# Replacements in a nanobody against acylphosphatase

The surface of acylphosphatase that this nanobody covers is a helix, rich in lysine and arginine, and the strands beside it, which offer hydrophobic side chains and exposed backbone.

Target sequence: MKKRLEAKVYGRVQVVMFRDFTQRNARKLGLTGFARNETDGTVWVVAEGEEEKLKLLLAKLNRGPMFARVEEVEIEWKEPSGKFRDFAIEYAN

Starting nanobody: QLQLVESGGGLVQAGGSMRLSCAASRNFTFLVVGWHRQAPGKQRELVAKIVEGELEYADSVKGRFTISRDNTKNTVYLQMNSLKVEDTAVYYCAALSFEDLKYYWGQGTQVTVSS

This is the structural model for those sequences.
């Protein structure tokens, strides 16, 4: 079943290649969406795809890359928009 | 609905040891399970977690605390050794369930370390 995961990742998660880590894992899992650094120091992740694959991505987000320290991940499940074609790294203004 | 219940807290002298337990109300597969703590006037912080079979610890507790689990009892433990006054806090068990994709938090257990 297709789902949409929205996640806010807290911790030492910026300037540690977190968005690259997220993109790489999402692409391997066939998920679409984006990851973006937020001005409050968090990383925001939107991913759409198969629920089983989204569960695997969520596990990866809670682990993070080698130099990250993930303190908490807030999550919300929503209906997929179907608008994403790939998994991108987005930038806040 | 899954419930997490912490136990094992209390008063201990600095340098002492204590083991916290977190019992789940039923068998479940977790994506993440771990311990957090909140000292008076401070934000809640991660202490230790298990994710994808890997153990992670806060820098302040490395070498002193050990997280472990007993799947036959649906229980997660935090062994705390060489306790310091700075470890005084309410300790919370938390888990992200694989089956329903929800975070569950226990009510917390007080740990007080006296000098």
């Amino acid at each position: 079943m297709k789902k949409r995961l929205e996640a806010k990742v807290y911790g030492r998660v910026q300037v540690v290649m977190f968005r690259d880590f997220t993109q790489r894992n999402a692409r391997k899992l066939g998920l679409t969406g984006f990851a973006r650094n937020e001005t409050d120091g968090t990383v925001w992740v939107v991913a759409e795809g198969e629920e089983e694959k989204l569960k695997l991505l969520l596990a990866k987000l809670n682990r993070g890359p080698m130099f990250a320290r993930v303190e908490e991940v807030e999550i919300e499940w929503k209906e997929p928009s179907g608008k994403f074609r790939d998994f991108a790294i987005e930038y806040a203004n | 609905q899954l419930q997490l219940v912490e136990s094992g807290g209390g008063l201990v002298q600095a340098g002492g040891s204590m083991r916290l337990s977190c019992a789940a109300s039923r068998n479940f597969t977790f994506l993440v399970v771990g311990w957090h703590r909140q000292a008076p006037g401070k934000q809640r912080e991660l202490v230790a977690k298990i994710v994808e079979g890997e153990l992670e610890y806060a820098d302040s507790v490395k070498g002193r605390f050990t997280i472990s689990r007993d799947n036959t009892k649906n229980t997660v433990y935090l062994q705390m050794n060489s306790l310091k006054v700075e470890d005084t806090a309410v300790y919370y068990c938390a888990a992200l369930s694989f089956e329903d994709l929800k975070y569950y938090w226990g009510q917390g257990t007080q740990v007080t370390v006296s000098s």

All structures and binding outcomes here come from computation, not measurement. Numbering is sequential along each chain and follows no antibody scheme. Each design is built on, and compared with, the best design so far.

## Lys49 to Phe, Glu99 to Trp

This pair is modeled first, and it appears to impair binding. Binder Lys49, in CDR2, hydrogen-bonds to the backbone of target Asn62 and Val70, which a phenyl ring cannot do. Binder Glu99, in CDR3, only grazes target Lys55, so losing Lys49 is the likelier cause.

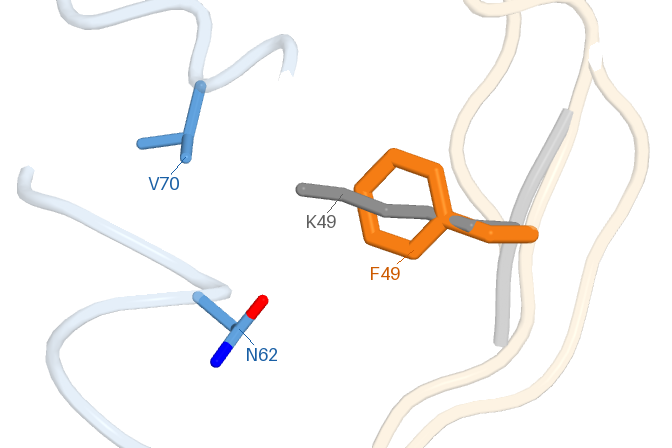
Lys49 to Phe near target Asn62 and Val70, overlaid on the earlier pose, with the old side chain gray, the new orange and target residues blue. Here and below, any dashes link polar atoms that lie close in one sampled model; the text goes by what most predictions agree on, which may be fewer bonds.

## Glu52 to Leu, Glu99 to Asp

The predicted interaction between the target and this variant suffers. Binder Glu52, in CDR2, rests against target Ala59 and Lys60 and forms salt bridges with Lys60 and Arg63. Leucine lacks the charge, which probably matters more than shortening binder Glu99.

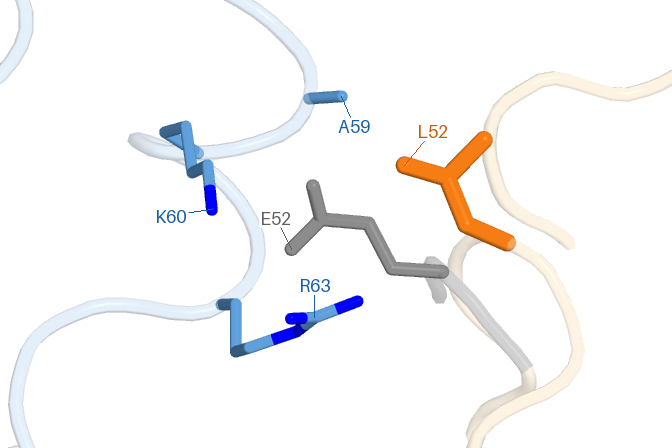
Binder Glu52 to Leu beside target Ala59, Lys60 and Arg63.

## Leu31 to Ile, Phe98 to Tyr

This variant is predicted to engage the target far more strongly than the starting design. In CDR1, Ile31 keeps leucine's contact with target Leu58 and adds Ala59. In CDR3, Tyr98 retains the packing and backbone hydrogen bond to target Lys55, while its hydroxyl reaches the target's Glu52. Either change could explain the gain, and both are carried forward.

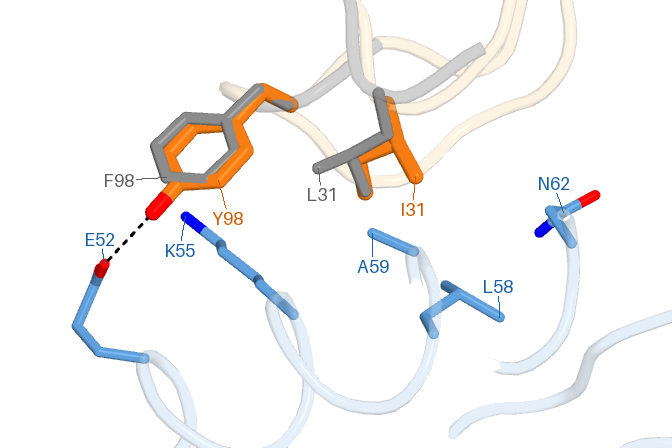
Leu31 to Ile and Phe98 to Tyr with target Glu52, Lys55, Leu58 and Ala59.

## Lys49 to His, Leu101 to Glu

When you put these replacements into the binder, predicted affinity falls sharply. Histidine may be too short for Lys49's hydrogen bonds. In CDR3, Leu101 lies against target Glu51, Lys55 and Trp77, so glutamate would bring charge to a partly hydrophobic spot beside another acid.

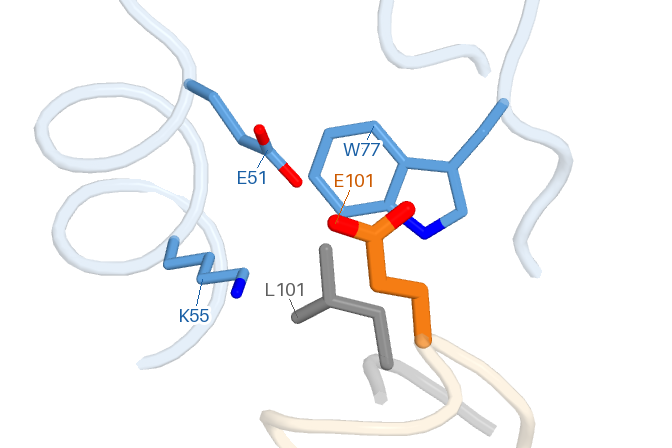
Leu101 to Glu with target Glu51, Lys55 and Trp77.

## Leu96 to Ile, Leu101 to Thr

The computed verdict on this CDR3 pair is improved binding. The smaller Thr101 fits against target Lys55, Leu58, Ile75 and Trp77 and hydrogen-bonds to Trp77. That may outweigh Ile96 giving up target Leu58 and merely brushing Asn62. Nearby, binder Glu99 gains a backbone hydrogen bond to target Lys55, while binder Tyr98 loses its bond to target Glu52. Both replacements are kept.

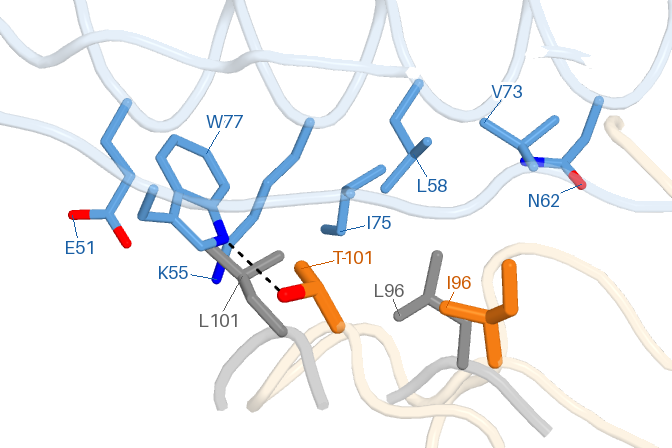
Leu96 to Ile and Leu101 to Thr with target Lys55, Leu58, Ile75 and Trp77.

## Val32 to Tyr, Lys49 to Tyr, Thr101 to Leu

Modeled together, these replacements appear to impair binding severely. Val32 in CDR1 and Lys49 in CDR2 both meet target Asn62, where tyrosines may be too bulky. Leucine also lacks the hydroxyl of binder Thr101.

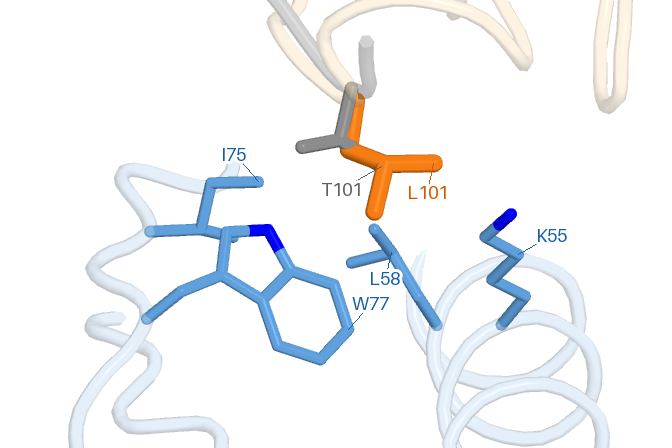
Thr101 to Leu with target Lys55, Leu58, Ile75 and Trp77.

## Ile31 to Leu, Lys49 to Tyr, Thr101 to Phe

The modeled interaction with this variant suffers badly. It risks binder Ile31's contact with target Ala59 and puts large rings at two hydrogen-bonding positions. No reliable bound structure emerges, so the cause remains uncertain.

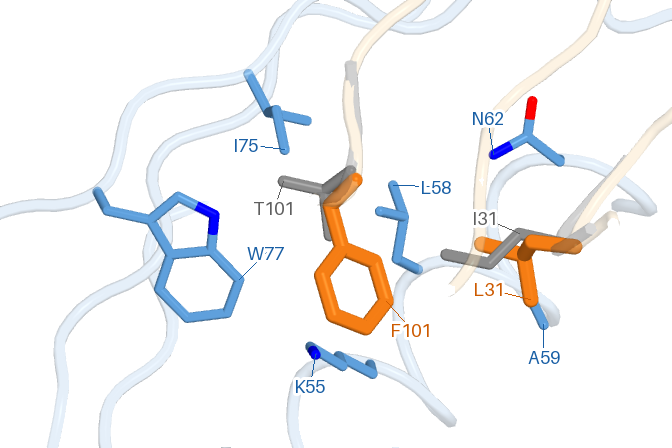
Ile31 to Leu and Thr101 to Phe, overlaid on the earlier pose, with target Leu58, Ala59 and Trp77.

## Ala58 to Tyr, Glu99 to Gly, Tyr103 to Phe

This variant is expected to engage the target far less strongly than the best design so far. In CDR3, Tyr103 hydrogen-bonds to the backbone of target Val73, and phenylalanine lacks the necessary hydroxyl. Glycine may also loosen that loop, while tyrosine at CDR2 position 58 may crowd target Arg69.

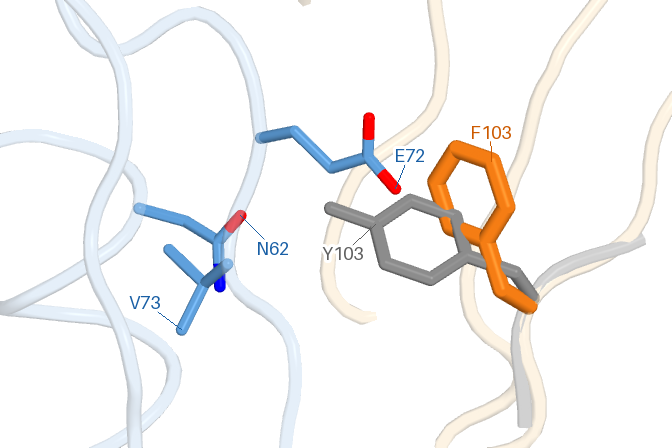
Tyr103 to Phe, overlaid on the earlier pose, with target Asn62, Glu72 and Val73.

## Lys49 to Trp, Glu54 to Asp

When you make these CDR2 replacements, computed affinity drops steeply. Binder Glu54 hardly reaches target Arg63, so suspicion falls on tryptophan, whose rigid ring is a poor substitute for a flexible amine reaching the target backbone.

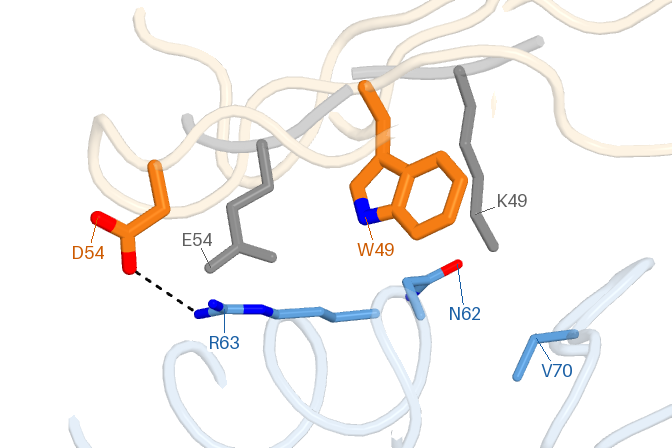
Lys49 to Trp and Glu54 to Asp with target Asn62, Arg63 and Val70.

## Glu52 to Arg, Tyr98 to Phe

The predicted verdict on this pair is greatly reduced binding. Arginine at binder position 52 would face target Lys60 and Arg63, plausibly turning attraction into repulsion. Binder Phe98 seems less suspect, since it contacts target Lys55 in the starting design much as tyrosine does.

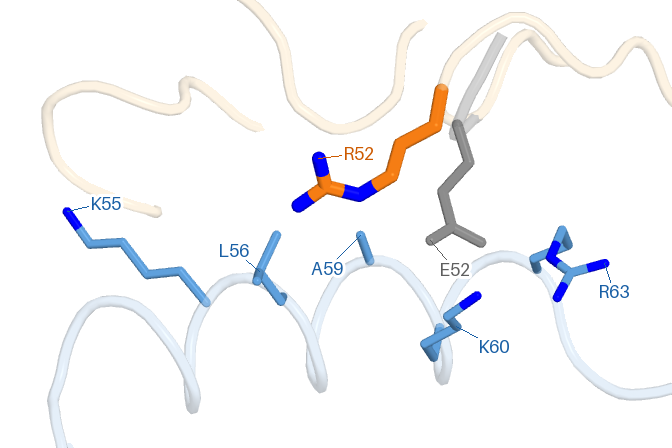
Binder Glu52 to Arg, overlaid on the earlier pose, with target Ala59, Lys60 and Arg63.

## Tyr98 to Gly, Thr101 to Val, Tyr103 to Thr

What is modeled here is a trimmed CDR3, and it appears to enhance binding. Binder Gly98 loses the ring's packing but keeps the backbone hydrogen bond to target Lys55. Binder Val101 nestles against target Lys55 and Trp77, bonding to the latter through its backbone. Binder Thr103 gives up target Glu72 and Val73 and only skims Ile75.

Elsewhere, binder Ile31 and Val51 gain contact with target Lys55 and Ala59 respectively, while binder Glu99 loses its hydrogen bond. Smaller side chains may let the nanobody settle against the helix, though the contacts do not fully explain the gain. All three replacements are carried forward.

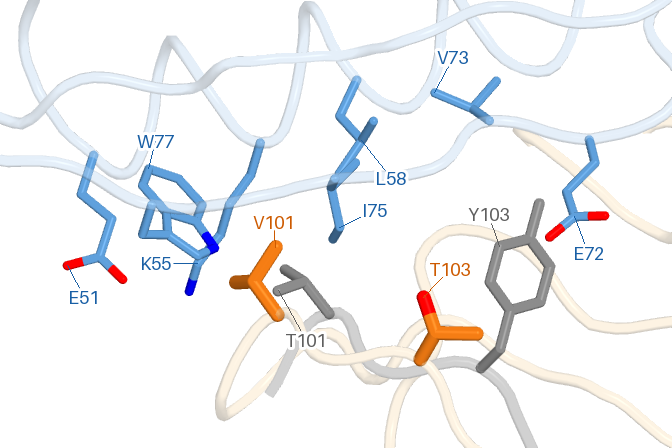
Thr101 to Val and Tyr103 to Thr with target Lys55, Val73, Ile75 and Trp77.

## Ile31 to Leu, Thr103 to Lys

The computed interaction with this variant suffers greatly. Binder Lys103 gains a salt bridge with target Glu72 and a hydrogen bond to the Val73 backbone. However, binder Leu31 scarcely meets the helix, where isoleucine presses on target Lys55, Leu58 and Ala59. Snug packing may be worth more here than added polar contacts.

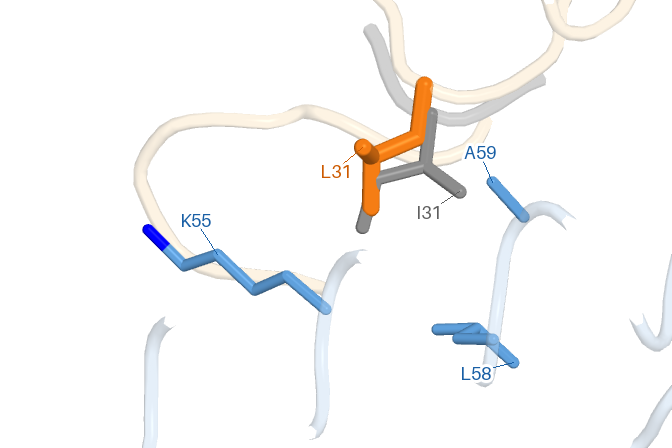
Ile31 to Leu with target Lys55, Leu58 and Ala59.

## Val51 to Pro, Ala58 to Glu

This variant is predicted to hold the target much less strongly than the best design so far. Binder Val51 sits against target Ala59, Asn62 and Arg63, and proline could distort this part of CDR2. Any attraction between binder Glu58 and target Arg69 apparently fails to compensate.

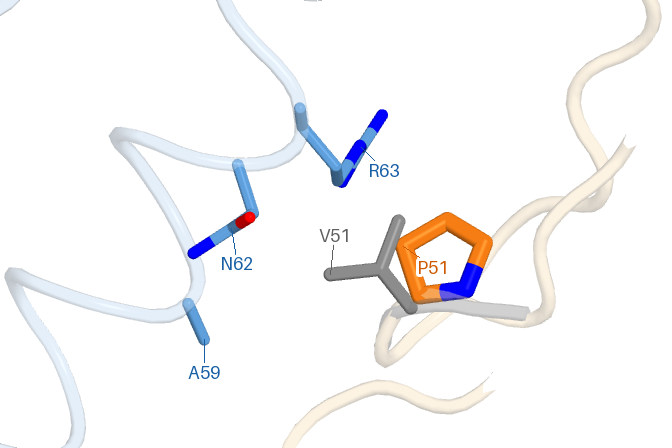
Val51 to Pro, overlaid on the earlier pose, with target Ala59, Asn62 and Arg63.

## Lys49 to Tyr, Glu52 to His, Lys102 to Val

When you introduce these replacements, expected affinity falls a long way. The likely costs are binder Lys49's hydrogen bonds and binder Glu52's salt bridges, since Lys102 in CDR3 has only glancing contact with target Ile75.

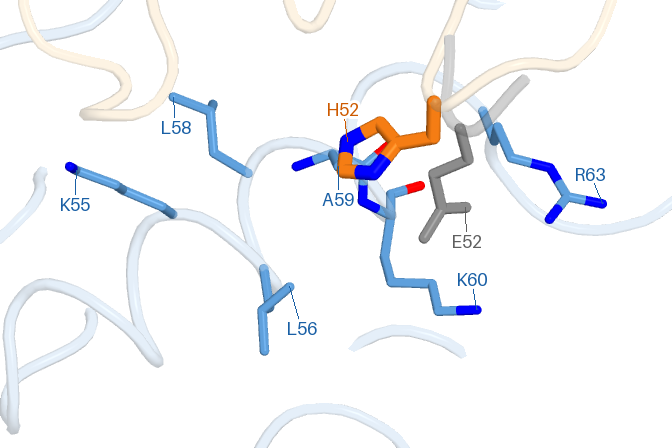
Binder Glu52 to His, overlaid on the earlier pose, with target Ala59, Lys60 and Arg63.

## Ile31 to Tyr, Ala58 to Gln

The modeled verdict on this pair is much weaker binding. Tyrosine may be too large for binder Ile31's place against the helix. Every design that enlarges binder Ala58 also fares poorly, so glutamine may contribute.

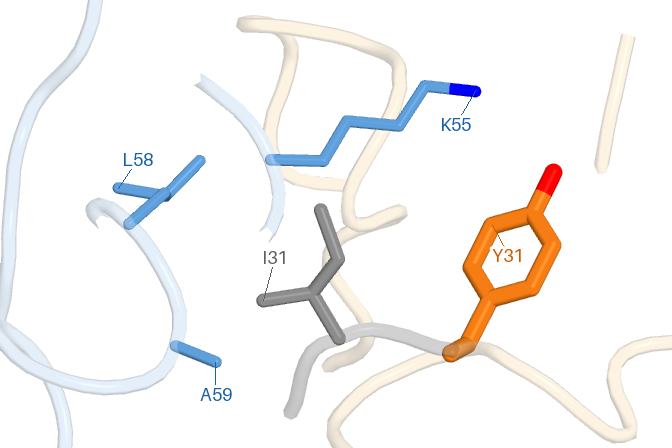
Ile31 to Tyr, overlaid on the earlier pose, with target Lys55, Leu58 and Ala59.

## Glu56 to Ile, Ile96 to Leu, Val101 to Ile

In the model, this combination appears to impair binding heavily. In CDR2, Ile56 packs against target Arg63, which glutamate only grazed, and Glu54 gains a salt bridge to it. Binder position 96 shifts from target Ile75 to Leu58, and binder Ile101 loses the backbone hydrogen bond to target Trp77. A looser hold on the strand may outweigh the new contacts.

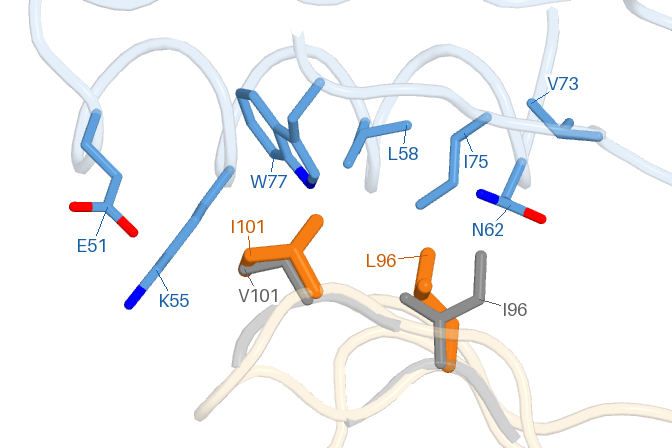
Ile96 to Leu and Val101 to Ile with target Lys55, Leu58, Ile75 and Trp77.

## The resulting design and what the target favors

The best design overall carries Leu31 to Ile, Leu96 to Ile, Phe98 to Gly, Leu101 to Val and Tyr103 to Thr. Its interface is confidently modeled, and its predicted binding is far better than the starting design's.

Final nanobody: QLQLVESGGGLVQAGGSMRLSCAASRNFTFIVVGWHRQAPGKQRELVAKIVEGELEYADSVKGRFTISRDNTKNTVYLQMNSLKVEDTAVYYCAAISGEDVKTYWGQGTQVTVSS

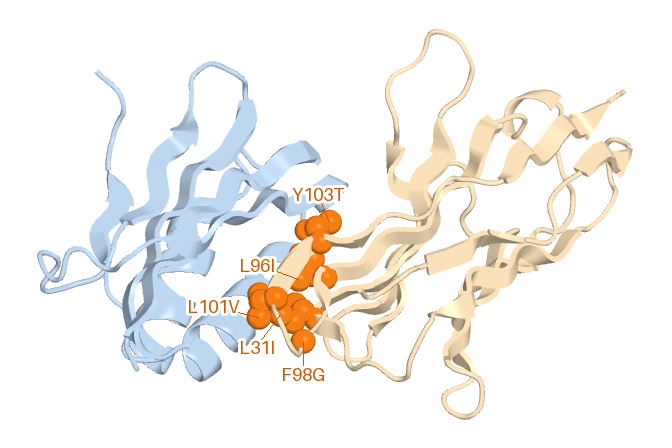
The final complex, with the target pale blue, the binder pale orange and side chains that differ from the start as orange spheres.

Because replacements always come in groups, preferences at single positions are inferences. Against the target helix, the predictions favor lysine at binder position 49 for hydrogen bonds to backbone, glutamate at 52 for target Lys60 and Arg63, and compact branched side chains: isoleucine at binder position 31 and valine at 32 and 51.

In CDR3 they favor Ile96 against target Ile75 and a small branched residue at 101 that can hydrogen-bond to target Trp77, with no need for rings at binder positions 98 and 103. Binder His36, Arg44, Leu46, Tyr57 and Asp59, all unvaried, hold target Arg69, Glu71 and Glu72.

The predictions argue against rings at binder position 49, losing the negative charge at 52, proline at 51, leucine or tyrosine at 31, and added bulk at 58 or 101.